The target is the flagellar protein FliT from Piscirickettsiaceae, or possibly one domain of it, and the binder is a nanobody (VHH) of 126 residues.

Target sequence: MSNKAVKTYMSSIAKDQLILLSHSKNMLLLAQQHKFAELEVLQKQWQPLLEKMLNRYGEQLNIVRAVLLEDAQQMERVLLASQAELGQHFLQSVKANKSVRKYVEP

Starting nanobody: QVQLVESGGGLVQAGDSLRLSCAASGRTFDNFLTGWFRQALGKEREFVAVIYLYIPLSYYTDSVKGRFTISRDNAKNTVYLQMNSLKPEDTAVYYCARLKNYFNSEEFTASNFDYWGQGTQVTVSS

Co-folded model of the target and the binder:
Amino acid sequence: MSNKAVKTYMSSIAKDQLILLSHSKNMLLLAQQHKFAELEVLQKQWQPLLEKMLNRYGEQLNIVRAVLLEDAQQMERVLLASQAELGQHFLQSVKANKSVRKYVEP
Amino acid sequence: QVQLVESGGGLVQAGDSLRLSCAASGRTFDNFLTGWFRQALGKEREFVAVIYLYIPLSYYTDSVKGRFTISRDNAKNTVYLQMNSLKPEDTAVYYCARLKNYFNSEEFTASNFDYWGQGTQVTVSS
């Protein structure tokens, strides 16, 4: 009769699926908010969590797979857009520096 | 902004059924979980049920499993809680809530939810 507490604390598949979905969505939201330090923390937790759940449930996770993939694809798009914005600011800074060096050096 | 309006509460007898509705107005694609919480007199709000808005995935507290069913109608932007086999201990103010831009833990507690309705009273007499 002592194993009831262990069974009670083991998550149901539905709860574990919601944990995966919430973690995925939180990472996407942090990326959209440009909170990259916090995103890095969640990203480090993500792969072990996902591997654990895949080992535990296998194909039973297929119902959430498409949603997790869509979140990852959208996060990638957001991160690439952030890199392009930084690249544009760097290019403008380089152009300004070239103009200054032209007047100062030659 | 999201506004949530609960309806469908009332006074019923033990064994009766009741269906609560949570209508949302205003939309953000950031909202992905809608849940029901309840608060009995003199107690903290406790989790009842939650549903994911994009696929049919739901989770219930143990005391309501098999008696309560959470469902959604995305065309109406409405979530329902069908409560069957009601007991006096189900007496509470029932709140619906939606998660926005929030870190989620492994537990569904009131602190994880950002938007709340005004609540609807459910009273179950013996």

Residues are numbered sequentially along each chain, not by an antibody scheme. The site on FliT is mostly helical, combining nonpolar residues such as L18, L21, I63, V64 and V67 with polar ones such as K15, S22, K25 and N26. All structures and outcomes described here are computed, not measured.

In the starting model, the nanobody's CDR1 rests F32 against target K25, while CDR2 lays Y52, I55 and L57 over the nonpolar surface. Target K15 is met by Y59 of CDR2 and by E106, E107 and F108 of CDR3. Each step alters the best design so far and is compared with it.

The first step, N101D+Y102K in CDR3, is disfavored by the calculation. N101 only grazes target L29 and Q33, and Y102 makes a backbone hydrogen bond to target N26. The variant cannot be placed reliably on FliT, so the effect of the two new charges cannot be traced to any contact. The starting design is kept.

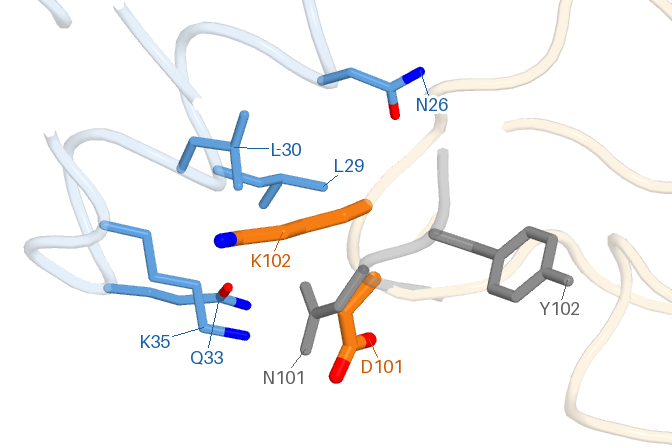
N101D+Y102K laid onto the earlier pose near target N26, L29 and Q33, with old side chains gray, new ones orange and target residues blue. In every panel, a dashed line is a polar contact in that particular model; the text counts only contacts that most of the models share.

Step 2, I55L+L57I+N101G+Y102W, gives a predicted gain. In CDR2, L55 keeps its predecessor's contacts with target I63 and V64 and adds V67, I57 still covers A14, Q17 and L18, and the unchanged P56 now meets I63. In CDR3, G101 and W102 only brush target N26, and the hydrogen bond is gone. A closer fit of the aliphatic side chains is a plausible cause, although no substitution is isolated. All four are carried forward.

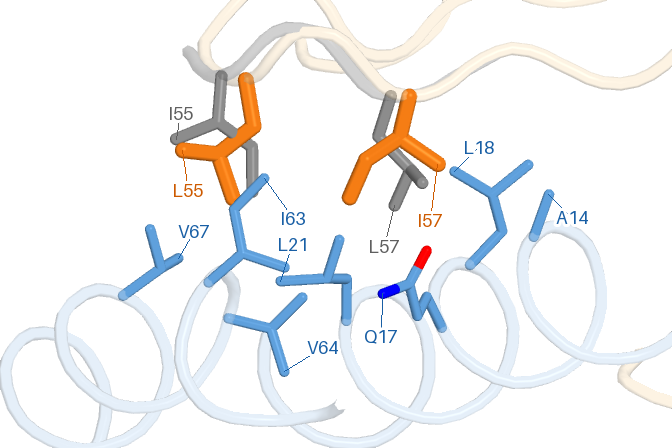
L57I and I55L beside target A14, Q17, L18, I63, V64 and V67.

Step 3 combines P56L+Y59R+G101S+F108Y and is a large predicted loss, with no dependable model of the complex. Beforehand, P56 lies against target I63, Y59 against K15 and F108 against L18, while G101 is close to N26. Removing a proline may loosen CDR2, and arginine may be repelled by K15, but the result cannot distinguish these possibilities.

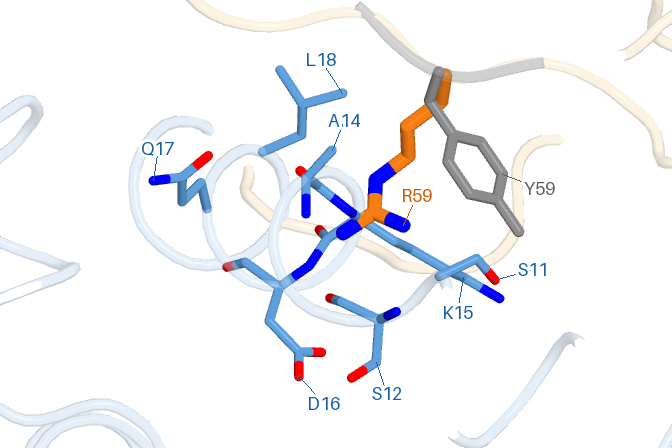
Y59R laid onto the earlier pose, near target S12, A14, K15 and L18.

The calculation strongly disfavors step 4, L33P+Y52R, and again yields no trustworthy pose. L33 of CDR1 lightly touches target L18, and Y52 covers L18 and L21. Arginine would bring a charge onto these leucines, and proline could distort the backbone, so either may be responsible.

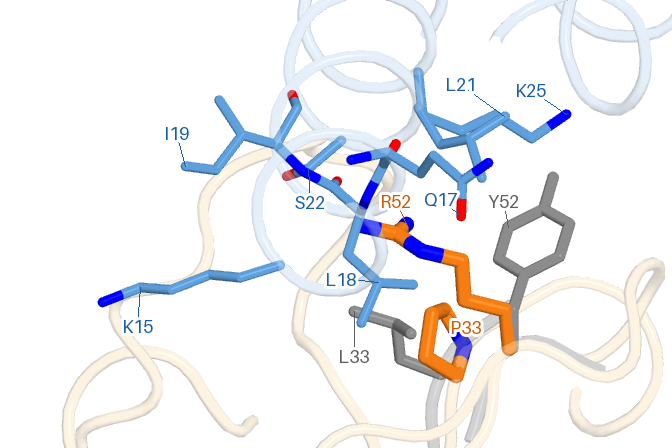
Y52R and L33P laid onto the earlier pose, near target L18, L21, S22 and K25.

I57Y+S105V, at step 5, also brings a large predicted loss without a credible pose. I57 sits against target A14, Q17 and L18, whereas S105 of CDR3 hardly reaches I19. The first position is the more closely engaged, which suggests that a tyrosine ring is too bulky there, though the valine cannot be cleared.

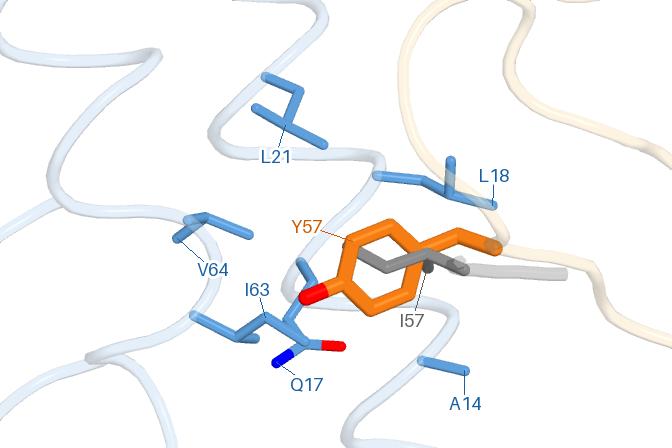
I57Y beside target A14, Q17, L18 and I63.

Step 6, E106G alone, leaves the prediction essentially unchanged. Residue 106 hydrogen-bonds to target K15 through its backbone, and glycine preserves that bond. The glutamate side chain therefore appears to contribute little. With no gain, E106 is retained.

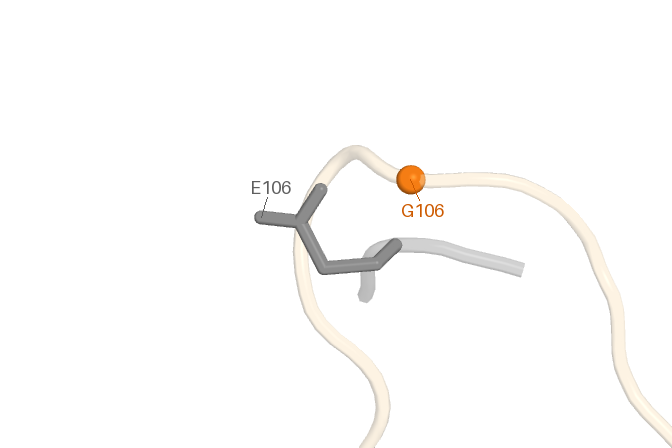
E106G, with no target residue close enough to be drawn.

In step 7, L33F+Y54Q is favored by the calculation. Where leucine only grazes target L18, F33 presses against L18, L21 and S22. Y54 has no stable contact, and Q54 comes lightly up to K25 and V67. Elsewhere in the binder, G101 gains a backbone hydrogen bond to S22, Y52 and F108 both leave L18, and F108 settles against K15. The new ring seems to take over the covering of L18, although the two substitutions are not tested separately. Both are kept.

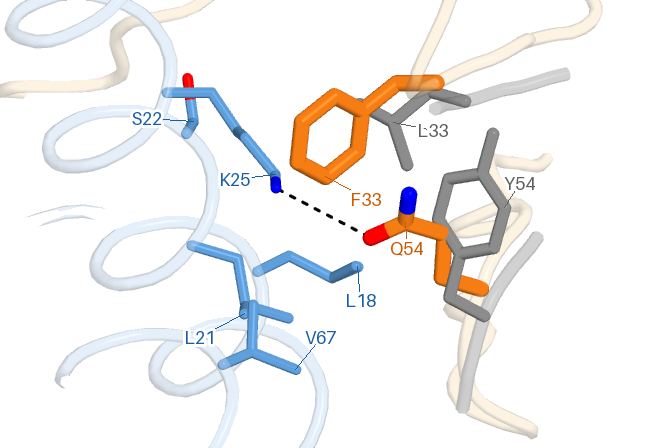
L33F and Y54Q beside target L18, L21, S22, K25 and V67.

Step 8, the single substitution Y52F, produces a predicted gain. Tyrosine contacts target L21 and K25, and phenylalanine keeps both while adding V67. The only chemical difference is the hydroxyl group, so its removal probably lets the ring sit more comfortably among nonpolar groups, including the hydrocarbon stem of the lysine. The design with F52 becomes the best design so far.

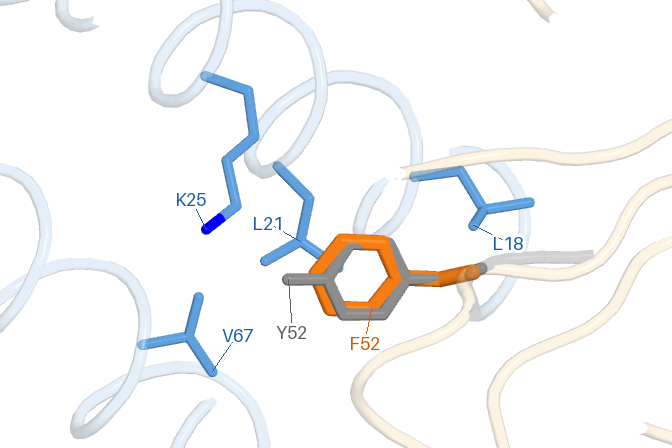
Y52F beside target L18, L21, K25 and V67.

Step 9, F52E+F103G, is strongly disfavored by the calculation. E52 lies against target L18 and L21 and no longer reaches K25 or V67. In CDR3, F103 covers L18, I19 and S22, whereas glycine makes no lasting contact. The nanobody shifts: L55 trades I63 for L21, F32 leaves L29, and Q54 loses a hydrogen bond to K25. Removing two rings while setting a carboxylate against leucines probably undermines the hydrophobic center of the interface.

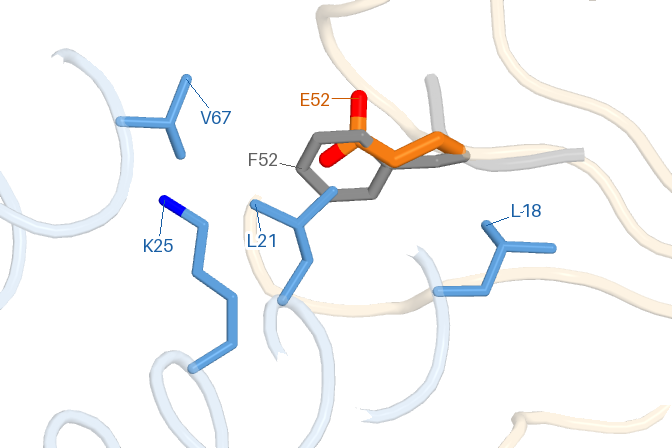
F52E beside target L18, L21, K25 and V67.

A large predicted loss likewise follows F52G+I57L+S105W+E106Q in step 10. G52 merely skims target L18, and L57 retains only L18 of the surface that I57 covers, giving up A14, Q17 and I63. W105 finds no stable partner, while Q106 keeps the backbone bond to K15. The pose moves, again breaking the contacts of Q54 with K25 and of L55 with I63. The space vacated by the ring at 52 is a likely contributor.

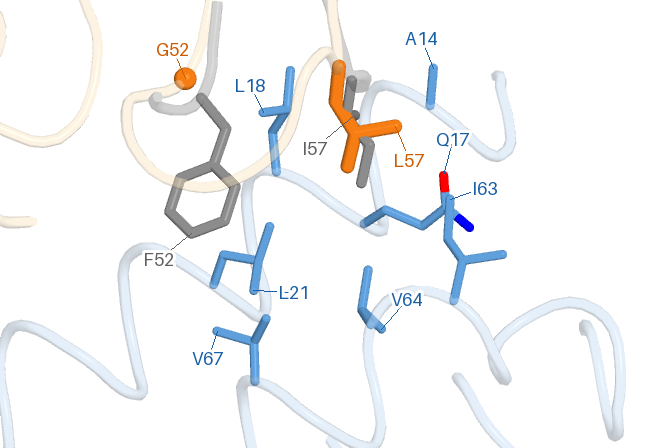
I57L and F52G beside target A14, Q17, L18, L21, I63 and V67.

S105N, in step 11, makes no appreciable difference to the prediction. Serine lightly touches target K15 and I19, and asparagine just I19. This peripheral position seems to accept either small polar residue, and S105 stays.

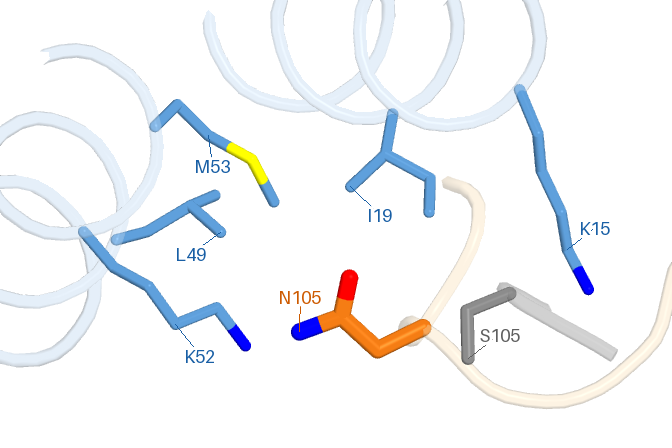
S105N near target K15 and I19.

Step 12, L55W+Y59W, is a large predicted loss, and the calculation cannot settle on a bound arrangement. L55 fits against target I63, V64 and V67, and Y59 against S12 and K15. Tryptophan is larger than either, so crowding at one or both positions is a reasonable inference, with no new contacts to confirm it.

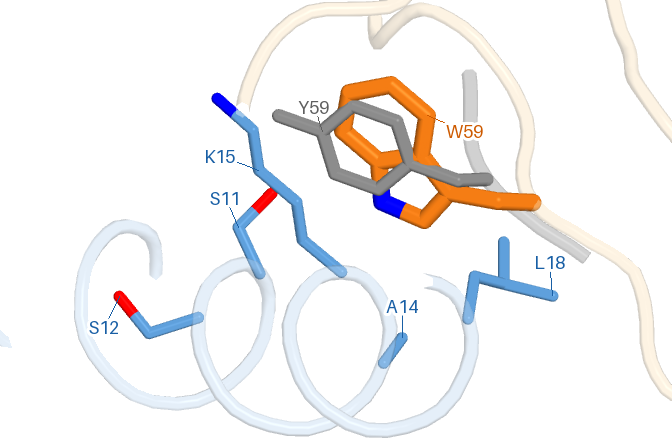
Y59W beside target S12, A14, K15 and L18.

At the same positions, L55Q+Y59L in step 13 is also strongly disfavored. Q55 keeps V67 but loses I63 and V64, L59 keeps K15 but loses S12, and the neighboring I57 parts from I63. A polar amide seems a poor match for the target's aliphatic patch, and leucine covers less than tyrosine. Together with the previous step, this suggests that both shape and polarity matter along CDR2.

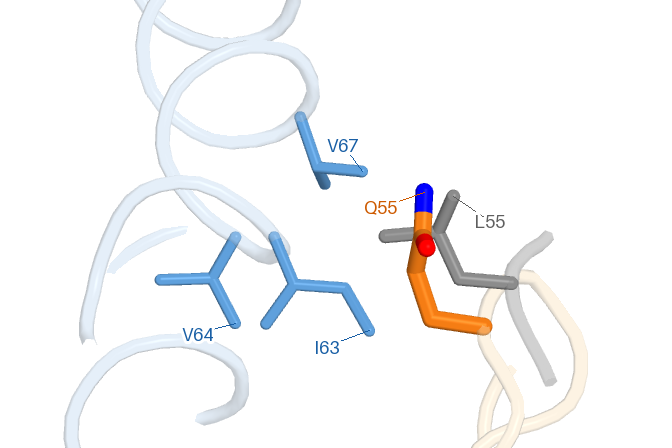
L55Q beside target I63, V64 and V67.

Step 14, F33Y+I57W+W102M+E106D, gives a large predicted loss. Y33 holds none of the contacts of F33 with target L18, L21 and S22. W57 keeps Q17, L18 and I63 but loses A14, and M102 only brushes N26, whereas W102 rests on H23. In the shifted pose, F52 leaves L21 and K25 for L18, and F32 leaves L29. D106 forms a salt bridge with K15, and Q54 and Y59 gain contacts with target V67 and Y9, but these apparently fail to compensate for the disturbed packing.

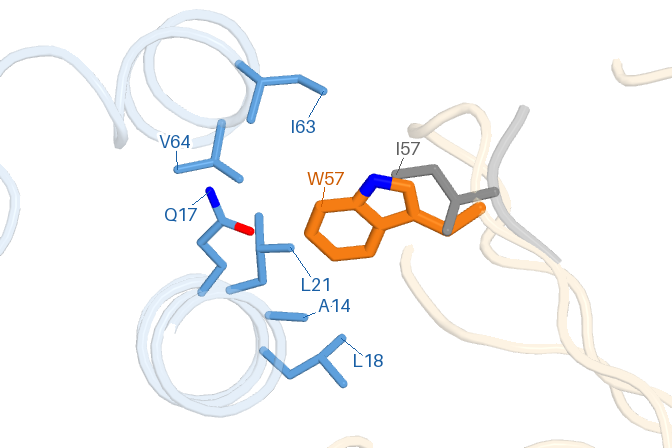
I57W, with the old binder laid onto the new pose, near target A14, Q17, L18 and I63.

The calculation disfavors D30Y+F52M in step 15, though less severely. D30 of CDR1 lies against target L29, but Y30 has no steady partner, and F32 loses L29 as well. M52 retains L21 while giving up K25 and V67. New contacts of L55 with L21 and of P56 with I63 do not offset this. Methionine preserves nonpolar character but perhaps lacks the breadth of a ring, and the change at 30 may share in the loss.

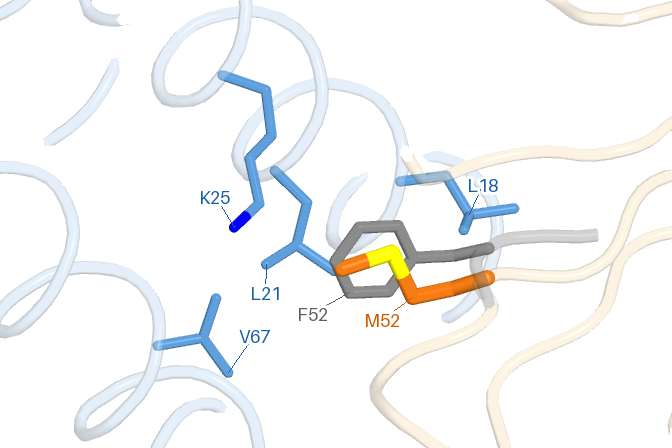
F52M beside target L18, L21, K25 and V67.

Step 16, F52M+I57F+G101I+N104K, brings a large predicted loss and no reliable pose. It replaces the ring spanning target L21, K25 and V67 and again introduces an aromatic residue at 57. It also puts a branched side chain at 101, where the backbone bonds to S22, while N104 has no stable contact to lose. Crowding at 57 or 101 is plausible but unproven.

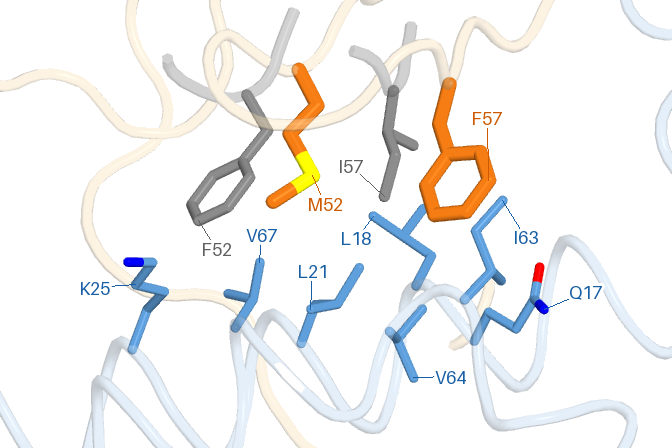
I57F and F52M beside target Q17, L18, L21, K25, I63 and V67.

The best design overall is the one reached at step 8, L33F+Y52F+Y54Q+I55L+L57I+N101G+Y102W. It shows a large predicted gain over the start, and its interface is modelled with confidence.

Final nanobody: QVQLVESGGGLVQAGDSLRLSCAASGRTFDNFFTGWFRQALGKEREFVAVIFLQLPISYYTDSVKGRFTISRDNAKNTVYLQMNSLKPEDTAVYYCARLKGWFNSEEFTASNFDYWGQGTQVTVSS

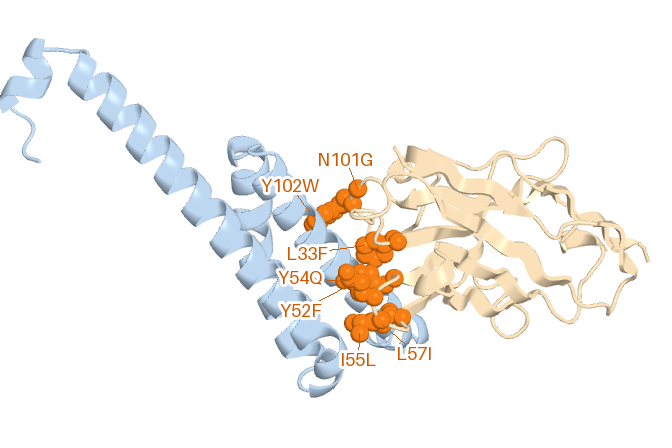
The whole final complex, with the target pale blue, the binder pale orange and the side chains that differ from the start as orange spheres.

The predictions favor a binder that covers the nonpolar face of FliT with closely fitted side chains. Phenylalanines at binder positions 33, 52 and 103 surround target L18 and L21 and extend to I19, S22, K25 and V67, with the clearest evidence at 52, where phenylalanine alone improves on tyrosine. Medium-sized aliphatic residues suit 55 and 57, leucine against I63, V64 and V67, and isoleucine against A14, Q17, L18 and I63. Around this core, Y59 and F108 flank target K15, D30 and F32 meet L29, and W102 rests on H23. Hydrogen bonds run from Q54 to K25, and from the backbones of G101 and E106 to S22 and K15, while the side chains at 105 and 106 show some freedom.

The calculation disfavors designs with a charge or no ring at 52, an aromatic residue at 57, tryptophan or glutamine at 55, or a replacement for Y59 or G101. These warnings come from combined substitutions, so they are less certain position by position, but together they favor preserving the nonpolar fit over adding bulk or charge.